The surface at issue on indole-3-glycerol phosphate synthase (trpC) from Aeropyrum pernix, an enzyme of tryptophan biosynthesis, was a patch of loops bordered by helices and by the protein's amino terminus. The binder was an antibody Fv. Its residues are marked heavy or light and numbered sequentially along each chain, and residues without a chain name belong to the target.

Target sequence: MRDSFLQKAIASAKDRTSLLEEIAGNCSPKPGRPSLSSSIREWVYRVGGAVIAEYKRCSPSAGAISTLDPVSYVQATRDASAAYSVLTEPNWFCGSIELIPYFARYKPVLAKDFIVSETQIRIAACMGASAALLIMEALTPRELQELAAAASRYGVEVLVETPDASHAVEASRLAPGSIIGVNSRDLKTLRVDYEAMLREVSKAREQLPGEVILVAESGIDSPDKALKAFKAGAQAILVGTAFMKNPQLREKILAELLQIP

Starting antibody: VH: EVQLVQSGAEVKKPGESLKISCKGSGYSFTSYWIEWVRQMPGKGLEWMGEIYPSDSYTKYEKNFKGQVTISADKSISTAYLQWSSLKASDTAMYYCARGTYWDLSPKYAFDIWGQGTLVTVSS VL: EIVLTQSPGTLSLSPGERATLSCRSSQSLVYDDSNTYLHWYQQKPGQAPRLLIYKVSNRDSGIPDRFSGSGSGTDFTLTISRLEPEDFAVYYCMQGTHYPLTFGGGTKVEIK

Predicted starting complex, target first:
């Protein structure tokens, strides 16, 4: 039986965890890692929204993507980014935990991977990550709760990625204090539904307490789309390929935000 | 030879039910999405929805959701499009097509098409 | 929803002439992997559509080299360098990465 991309990614992550334990099994989380949530709130206070800039070298659909080296990427993006989302998944995204330090010295880092074990969270924190991604569709409710608890023990914040408002509310209940993402990408098809994402962000904002940070993910490739996501109730947006292709897009988004009363 | 063969033309009255089929052969049926496309008389192509036969995961275009049912029987390599109560406005040609195979470099194109099933709904 | 607008609606030409068909998207089709999943299909009278071009410019297997695709972002073109009698058909563009999947309205290429 053929597995969906998500099922293959989960299986791969389980295999990789065994190797990670062999290579780095006794490391300790780095001290002094900055808070992702605090950075987002600071940007929201100052300019009305926060940008999380994603570093991605490959994708499942295209393989290698035209991208900058980590140092050049940071130089182009740091002044207007609240945080970095760093792909650590090696097989489809060409990522590595070794990428984390290049970004963590400048901004909070979200380790973006298919996280299925607390070993992955600990090792990401060893490399300097401030937060880890948990994909609600990849985890049972019990697994989500257990991984969020593990992240808390390592001083690692959690961004829970969800497909819609009902899952966003459930994720906030299962993992209190987490940052909640709404992803426009269907994890089985890898296609995006930006308009559905806007609707679900708005619904989630209405149902979630105001202190819950809401992040809009995927499909945001223009200032107009960024502004609509913020107006729908997201405090942060996660932007990848658009940043790599148009280094001034970030500045255009900020200019638009500064004009909001 | 890779092909999708659809069931024959149908003439129906409003209110009747209908289930049309799309049988795949010459390839791993469960490894590819099956897409359904409507073409109303004299009109263009409209995507209706898709199914992944391996686990029956289904996505619908919003205006077709609740109006049709997309299903598959993987044991006989067949996908289905079904109406519980036909309307005259359902008169159209219906195509199935092979969608993308998930791997490292998907095309997201419809590379093999069935021959079409003409559905005529009239009183 | 992404709207694909094709022009012209009808293109009346003679065999041997060059055909240029346009597809404009209501928003950029550049995907987050840097690819663009804009495809072209041909539909002859009484027949099912056939894939011609995938991902802007790649010909499908068995498609003659007189068919070529180009474009980026929101503007895309299908070119038939020298029309053959069998090329008189309706041509549709489609985008494959954003729900709902959408087709253009079609361009009919007919004999003058």
């Amino acid at each position: 039986m053929r597995d969906s991309f998500l099922q293959k990614a989960i299986a791969s992550a389980k295999d990789r965890t065994s190797l990670l334990e062999e290579i780095a099994g006794n490391c300790s989380p780095k001290p002094g890692r900055p808070s992702l949530s605090s950075s987002i709130r600071e940007w929201v206070y100052r300019v009305g929204g926060a940008v999380i800039a994603e570093y991605k070298r490959c994708s499942p659909s295209a393989g290698a993507i035209s991208t900058l080296d980590p140092v050049s990427y940071v130089q182009a993006t740091r002044d207007a980014s609240a945080a970095y989302s760093v792909l650590t998944e090696p097989n489809w995204f060409c990522g590595s935990i070794e990428l984390i330090p290049y970004f963590a010295r400048y901004k909070p880092v979200l380790a973006k991977d298919f996280i299925v074990s607390e070993t992955q969270i600990r090792i990401a924190a060893c490399m300097g990550a401030s937060a880890a991604l948990l994909i609600m569709e990849a985890l049972t409710p019990r697994e989500l709760q257990e991984l969020a608890a593990a992240a808390s023990r390592y001083g690692v914040e959690v961004l829970v990625e969800t497909p819609d408002a009902s899952h966003a509310v459930e994720a906030s209940r299962l993992a209190p204090g987490s940052i909640i993402g709404v992803n426009s990408r269907d994890l089985k098809t890898l296609r995006v539904d930006y308009e559905a994402m806007l609707r679900e962000v708005s619904k989630a904002r209405e149902q979630l307490p105001g202190e819950v940070i809401l992040v809009a993910e995927s499909g945001i490739d223009s200032p107009d789309k960024a502004l609509k996501a913020f107006k729908a109730g997201a405090q942060a947006i996660l932007v990848g390929t658009a940043f790599m292709k148009n280094p001034q897009l970030r500045e255009k988004i900020l200019a638009e935000l500064l004009q909001i009363p | 030879e890779v092909q999708l063969v659809q069931s024959g033309a149908e003439v129906k009255k409003p209110g009747e039910s209908l289930k049309i089929s799309c049988k795949g052969s010459g390839y791993s049926f469960t490894s590819y999405w099956i897409e359904w496309v409507r073409q109303m008389p004299g009109k263009g192509l409209e995507w209706m929805g898709e199914i992944y036969p391996s686990d029956s995961y289904t996505k619908y275009e919003k205006n077709f959701k609740g109006q049709v049912t997309i299903s598959a029987d993987k044991s006989i390599s067949t996908a289905y499009l079904q109406w519980s109560s036909l309307k005259a406005s359902d008169t159209a040609m219906y195509y199935c097509a092979r969608g993308t195979y998930w791997d490292l470099s998907p095309k997201y194109a419809f590379d093999i098409w069935g021959q079409g099933t003409l559905v005529t709904v009239s009183s | 929803e992404i709207v694909l607008t094709q022009s012209p609606g009808t293109l009346s030409l003679s065999p041997g002439e060059r055909a240029t068909l346009s597809c404009r998207s209501s928003q950029s089709l550049v995907y987050d992997d840097s690819n663009t999943y804009l495809h072209w299909y041909q539909q002859k009278p009484g027949q099912a559509p056939r894939l011609l071009i995938y991902k802007v410019s790649n010909r499908d297997s068995g498609i003659p080299d007189r068919f070529s695709g180009s474009g980026s972002g929101t503007d895309f073109t299908l070119t038939i360098s020298r029309l053959e009698p069998e090329d008189f058909a309706v041509y549709y563009c489609m985008q494959g990465t954003h729900y709902p999947l959408t087709f253009g309205g079609g361009t009919k290429v007919e004999i003058k």

However reasonable they may look, the structures and binding effects described here were all computed, and none was measured.

The first design combined heavy Y52D with light Y31H/Y99W. The three tyrosines had no assignable partners, because the starting antibody could not be placed reliably on the target. Computed binding stayed just as poor. The mutant found no settled position either, and the starting sequence remained the running best.

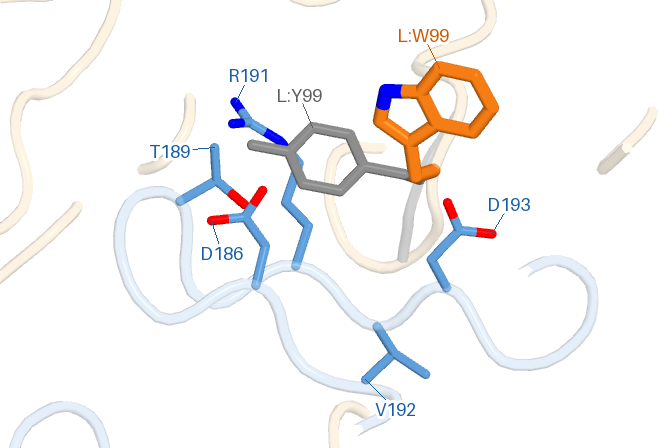
Light Y99W near target Asp186, Thr189, Arg191, Val192 and Asp193, with the old side chain gray, the new one orange and the target residues blue. The close-ups each come from a single predicted structure, whose polar contacts are dashed; the text counts only contacts that most of the models share.

The second design carried light Y31H/G96D, again at positions with no known contacts. The pair made no difference to predicted binding. With the antibody's placement still uncertain, there was no interface to interpret, and neither mutation was kept.

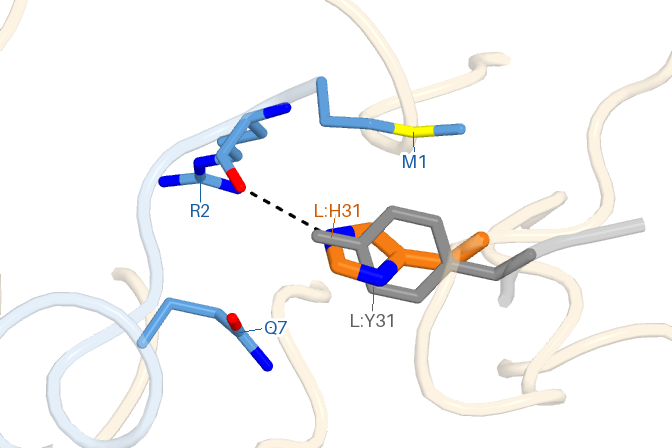
Light Y31H near target Met1, Arg2 and Gln7, with the old binder laid onto the new pose.

Heavy S31E/Y52D put acids in place of a serine in CDR-H1 and a tyrosine in CDR-H2, whose partners were likewise undefined. Computed binding went up sharply, and this became the running best. The antibody now took a definite position, with heavy Glu31 against Arg2 and heavy Asp52 forming salt bridges to Arg2 and Lys188. Matching these positive side chains with carboxylates probably helped to anchor it. Heavy Y52D had not rescued the first design, where it had different companions, so the gain could be assigned only to the pair.

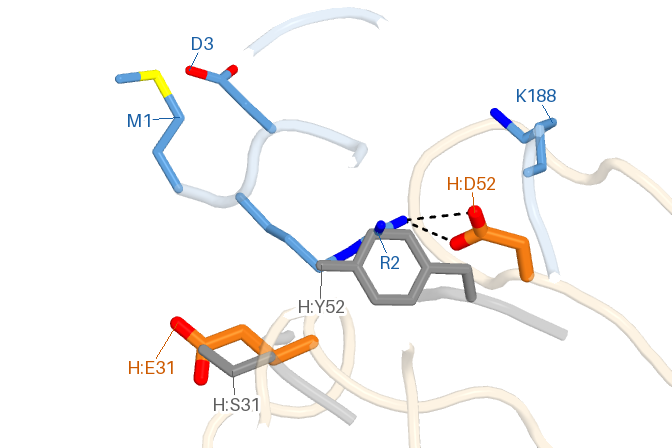
Heavy S31E/Y52D with target Met1, Arg2, Asp3 and Lys188.

Light V30L/Y31H altered neighbouring residues in CDR-L1. Light Val30 had no lasting contact, whereas light Tyr31 hydrogen-bonded to Arg185 and the Leu190 backbone and rested on Val192. The mutations were predicted to be very harmful and were dropped. Light His31 held on to Leu190 but lost Arg185 and Val192, while light Leu30 only grazed Thr241 and Lys245. The rest of the loop picked up contacts around Ser59, Ser61 and Ile65, and heavy Tyr57 stopped packing against Asp186. A less suitable ring or a shifted loop could have been responsible.

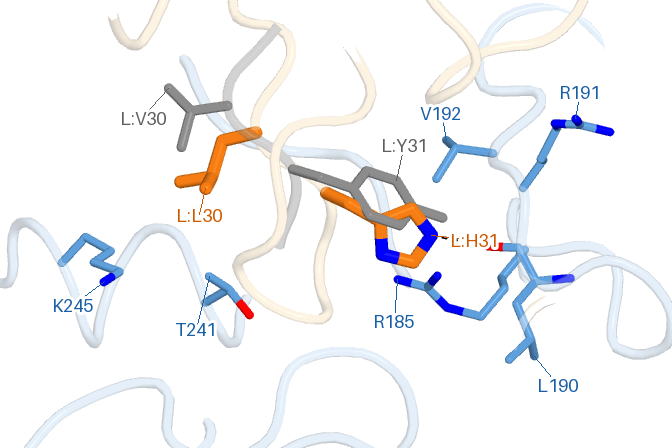
Light V30L/Y31H with target Arg185, Leu190, Arg191, Val192, Thr241 and Lys245.

The next design joined heavy E31Y to light Q27R/Y31H. Heavy Glu31 had lain against Arg2, light Gln27 had hydrogen-bonded to Lys225, and light Tyr31 had engaged Arg185, Leu190 and Val192. Computed binding went down steeply, leaving the running best as it was. No dependable complex emerged. Removing an acid beside Arg2 and adding a positive charge beside Lys225 may both have hurt, but their effects could not be separated from that of the histidine.

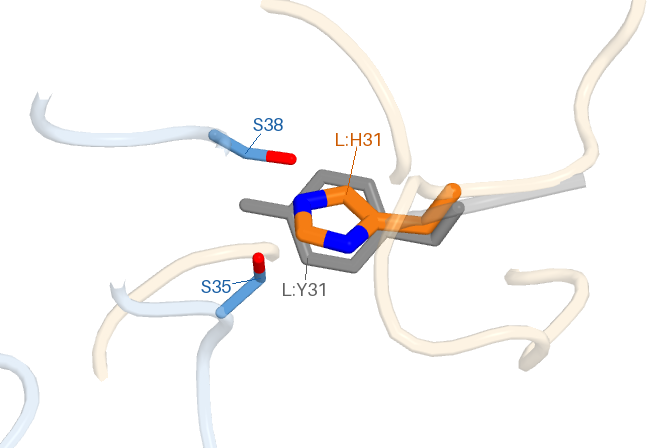
Light Y31H near target Ser35 and Ser38, with the old binder laid onto the new pose.

Heavy S28T/K107E and light D60F changed residues in CDR-H1, CDR-H3 and CDR-L2, none of which consistently touched the target. Together they were predicted to be helpful, and all three entered the running best. The new side chains made no regular contact either, so direct interactions did not explain the gain. Elsewhere, heavy Trp33 and heavy Asp52 settled against Lys188 and heavy Asp103 paired with Arg2, while heavy Glu35 lost a salt bridge to Arg191 and heavy Tyr101 a hydrogen bond to Arg2. One possibility was that a more negative CDR-H3 better suited the basic surface.

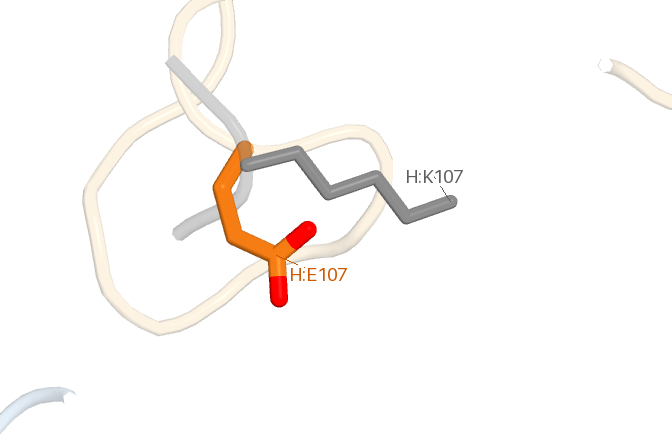
Heavy K107E, with no target residue close enough to be drawn.

Light D33E/T97Y followed. Light Asp33 had hydrogen-bonded to Ser61 and lain against Ser61 and Ala62, and light Thr97, in CDR-L3, had shared a backbone hydrogen bond with Val192. Computed binding hardly moved, and the pair was set aside. The longer light Glu33 reached Ile65 and formed a salt bridge with Lys245. Light Tyr97 kept the backbone bond and added hydrogen bonds to Arg185 and the Leu190 backbone, but light Tyr31 lost those same bonds, suggesting an exchange of partners with little net gain.

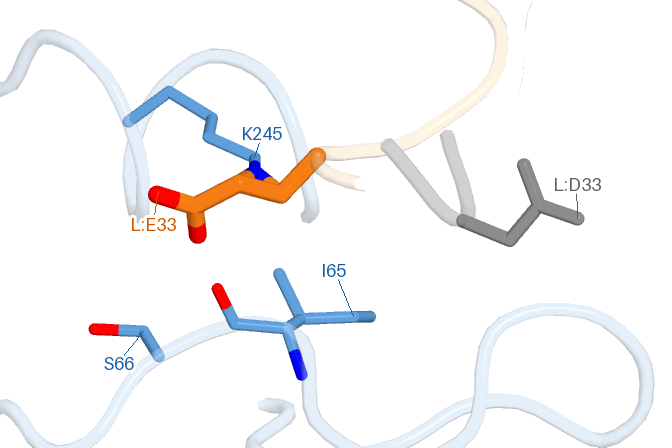
Light D33E with target Ile65, Ser66 and Lys245, the old binder laid onto the new pose.

Heavy W102F shrank a CDR-H3 ring that sat against Phe5, Pro60, Ser61 and Leu190. The mutation was predicted to be harmless, but brought no advantage and was not kept. Phenylalanine touched the same residues, although polar contacts shifted elsewhere. This largely nonpolar patch apparently accepted either aromatic ring.

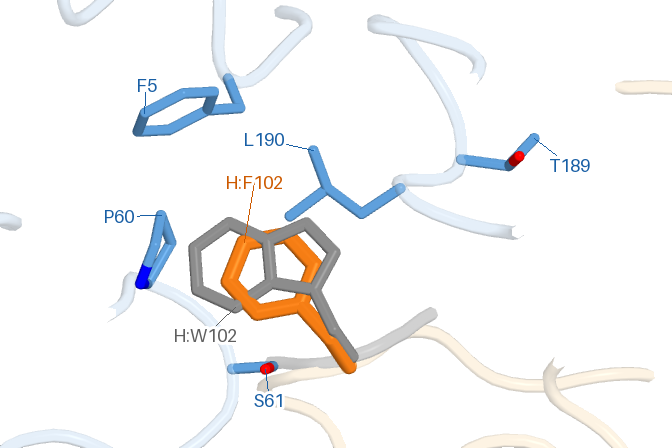
Heavy W102F with target Phe5, Pro60, Ser61, Thr189 and Leu190.

Heavy S54D was then paired with light D33E. Heavy Ser54, in CDR-H2, had only brushed Met1, and light Asp33 still lay at Ser61 and Ala62. Computed binding went up, and both mutations joined the running best. Heavy Asp54 remained at the fringe of Met1. Light Glu33 again reached Ile65 and Lys245, while light Asp32 gave up its salt bridge to Arg185 and took over bonding at Ser61 and Ala62. Since the Lys245 bridge had appeared before without benefit, the extra negative charge or the rearranged loop may have contributed.

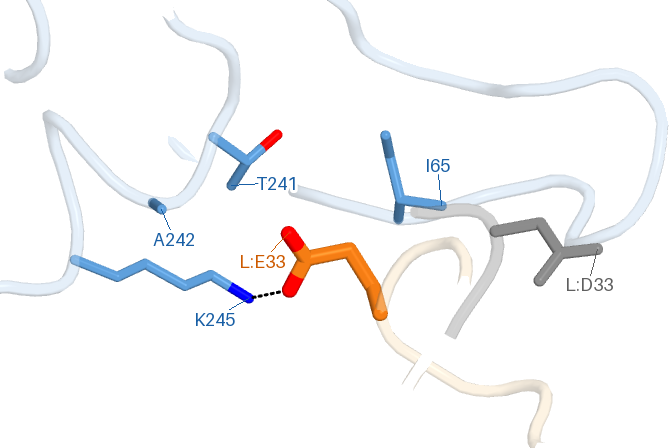
Light D33E with target Ile65, Thr241, Ala242 and Lys245, the old binder laid onto the new pose.

Light T97Y was next made alone, at a threonine whose contact was still the backbone bond to Val192. Predicted binding was essentially unchanged, and the threonine stayed. The tyrosine preserved that bond and added one to Arg185, but light Tyr31 let go of the Leu190 backbone and met Ser59 and Ser61. Once more, the added ring seemed to redistribute contacts without improving the fit.

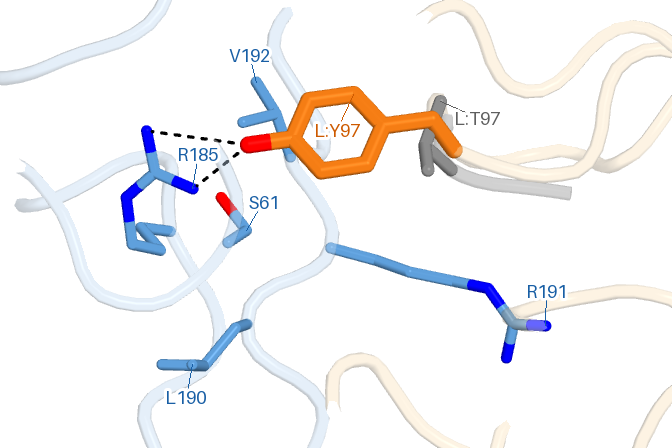
Light T97Y with target Ser61, Arg185, Leu190, Arg191 and Val192.

Heavy K59H with light L101D replaced a CDR-H2 lysine salt-bridged to Asp186 and a CDR-L3 leucine lying against Arg191. A large fall in computed binding followed, and the design was discarded. The antibody could no longer be placed with any certainty. Histidine, shorter and mostly uncharged, was probably a poor partner for Asp186, and aspartate would have removed a nonpolar surface beside Arg191. Either change, or both, could have caused the loss.

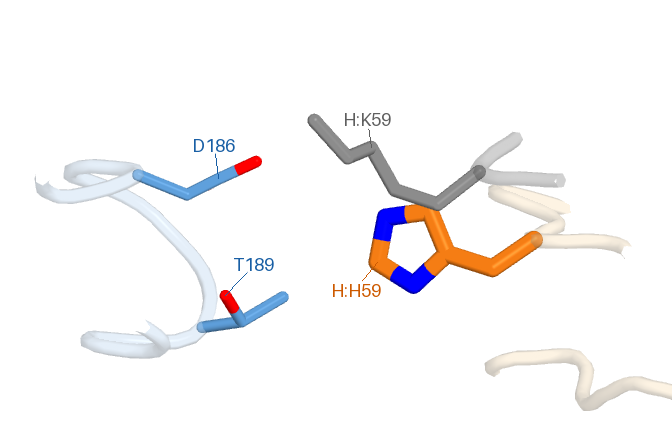
Heavy K59H with target Asp186 and Thr189.

Light S34G removed a CDR-L1 side chain that had merely skimmed Ala62. Computed binding held level, and the running best stood. The glycine had no persistent partner. Salt bridges from light Glu33 to Lys245 and from heavy Asp103 to Arg2 disappeared while other heavy-chain residues engaged Arg2, perhaps in compensation.

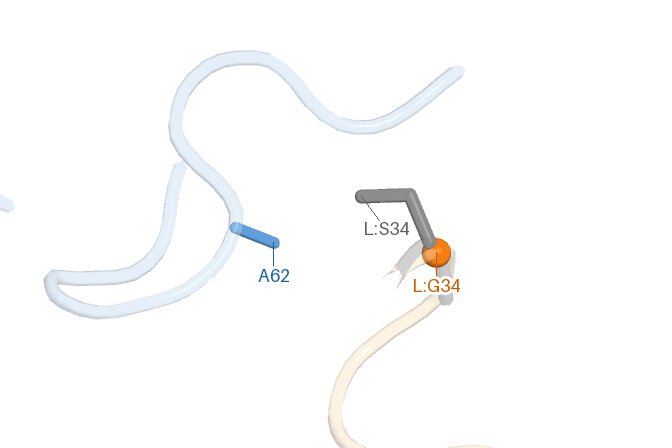
Light S34G with target Ala62.

Heavy E31D shortened an acid that by now made only glancing contact with Met1 and Arg2. The prediction was neutral, so the glutamate was retained. Aspartate was just as loosely engaged, suggesting that side-chain length mattered little here when the charge was preserved.

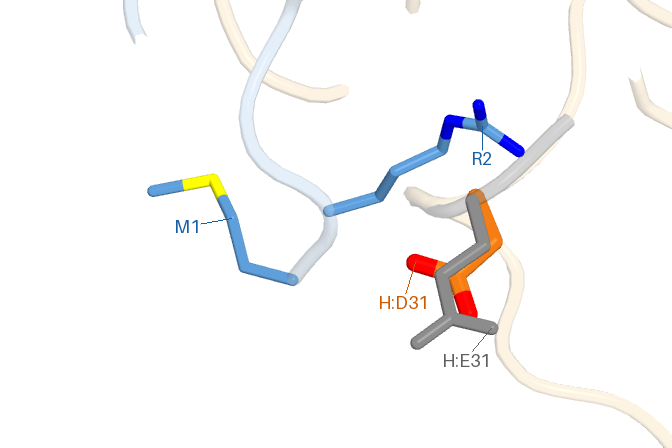
Heavy E31D with target Met1 and Arg2.

Light L29F/V30E/Y31F rewrote a stretch of CDR-L1. Light Leu29 and light Val30 had no regular partners, while light Tyr31 hydrogen-bonded to Arg185 and the Leu190 backbone. The set was predicted to be harmless, though no better, and was not adopted. Light Phe29 stayed out of contact, the backbone of light Glu30 bonded to Lys245, and light Phe31 moved onto Asp221, Ala242, Lys245 and Asn246. The tyrosine's hydrogen bonds thus appeared replaceable, and their loss alone seemed an incomplete explanation for the earlier histidine designs.

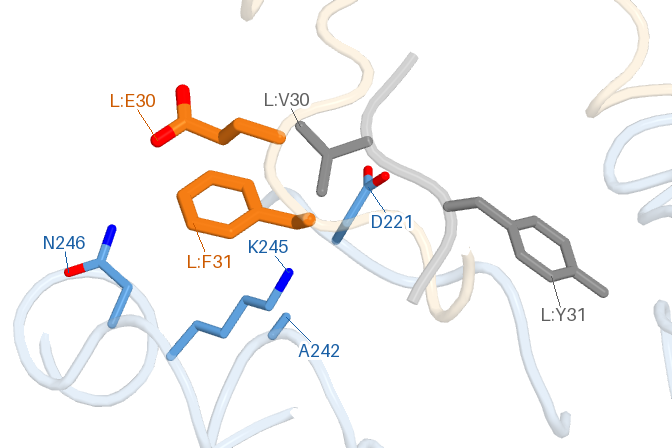
Light V30E/Y31F with target Asp221, Ala242, Lys245 and Asn246, the old binder laid onto the new pose.

The best design overall was the ninth, carrying heavy S28T/S31E/Y52D/S54D/K107E and light D33E/D60F. Its computed binding was far above that of the start, and its interface was modelled with confidence.

Final antibody: VH: EVQLVQSGAEVKKPGESLKISCKGSGYTFTEYWIEWVRQMPGKGLEWMGEIDPDDSYTKYEKNFKGQVTISADKSISTAYLQWSSLKASDTAMYYCARGTYWDLSPEYAFDIWGQGTLVTVSS VL: EIVLTQSPGTLSLSPGERATLSCRSSQSLVYDESNTYLHWYQQKPGQAPRLLIYKVSNRFSGIPDRFSGSGSGTDFTLTISRLEPEDFAVYYCMQGTHYPLTFGGGTKVEIK

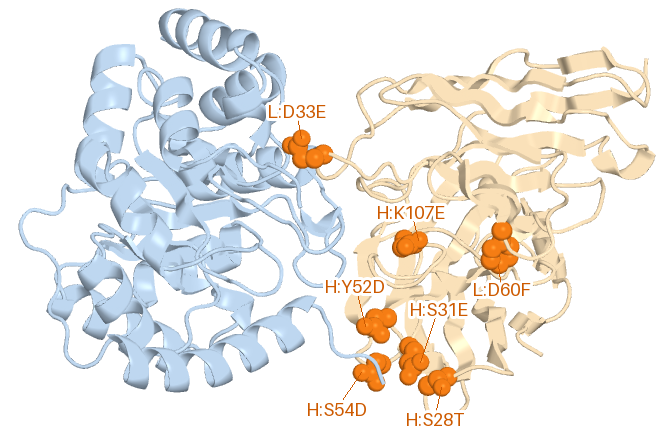
The whole final complex, with the target pale blue, the binder pale orange and the side chains that differ from the start as orange spheres.

The predictions favored an antibody that met the target's basic side chains with acids: heavy Asp52 and Asp55 at Lys188, heavy Glu35 and Glu50 at Arg191, heavy Asp103 at Arg2 and Lys8, and light Glu33 at Lys245. Either acid served at heavy position 31. Every gain came from combined mutations, so this pattern was better supported than any single substitution.

Aromatic residues supplied much of the modelled packing, with tryptophan or phenylalanine at heavy position 102 against Phe5, Pro60 and Leu190, and heavy Trp33, heavy Tyr57, heavy Tyr108 and light Tyr99 along the loop from Asp186 to Asp193. Light position 97 held Val192 through its backbone and gained nothing from tyrosine.

The predictions did not favor acids everywhere. They supported keeping heavy Lys59 opposite Asp186 and nonpolar light Leu101 against Arg191. The other changes to avoid, each predicted harmful only as part of a combination, were light V30L/Y31H and heavy E31Y with light Q27R/Y31H, which argued for caution with histidine at light position 31 and with positive charge facing Lys225.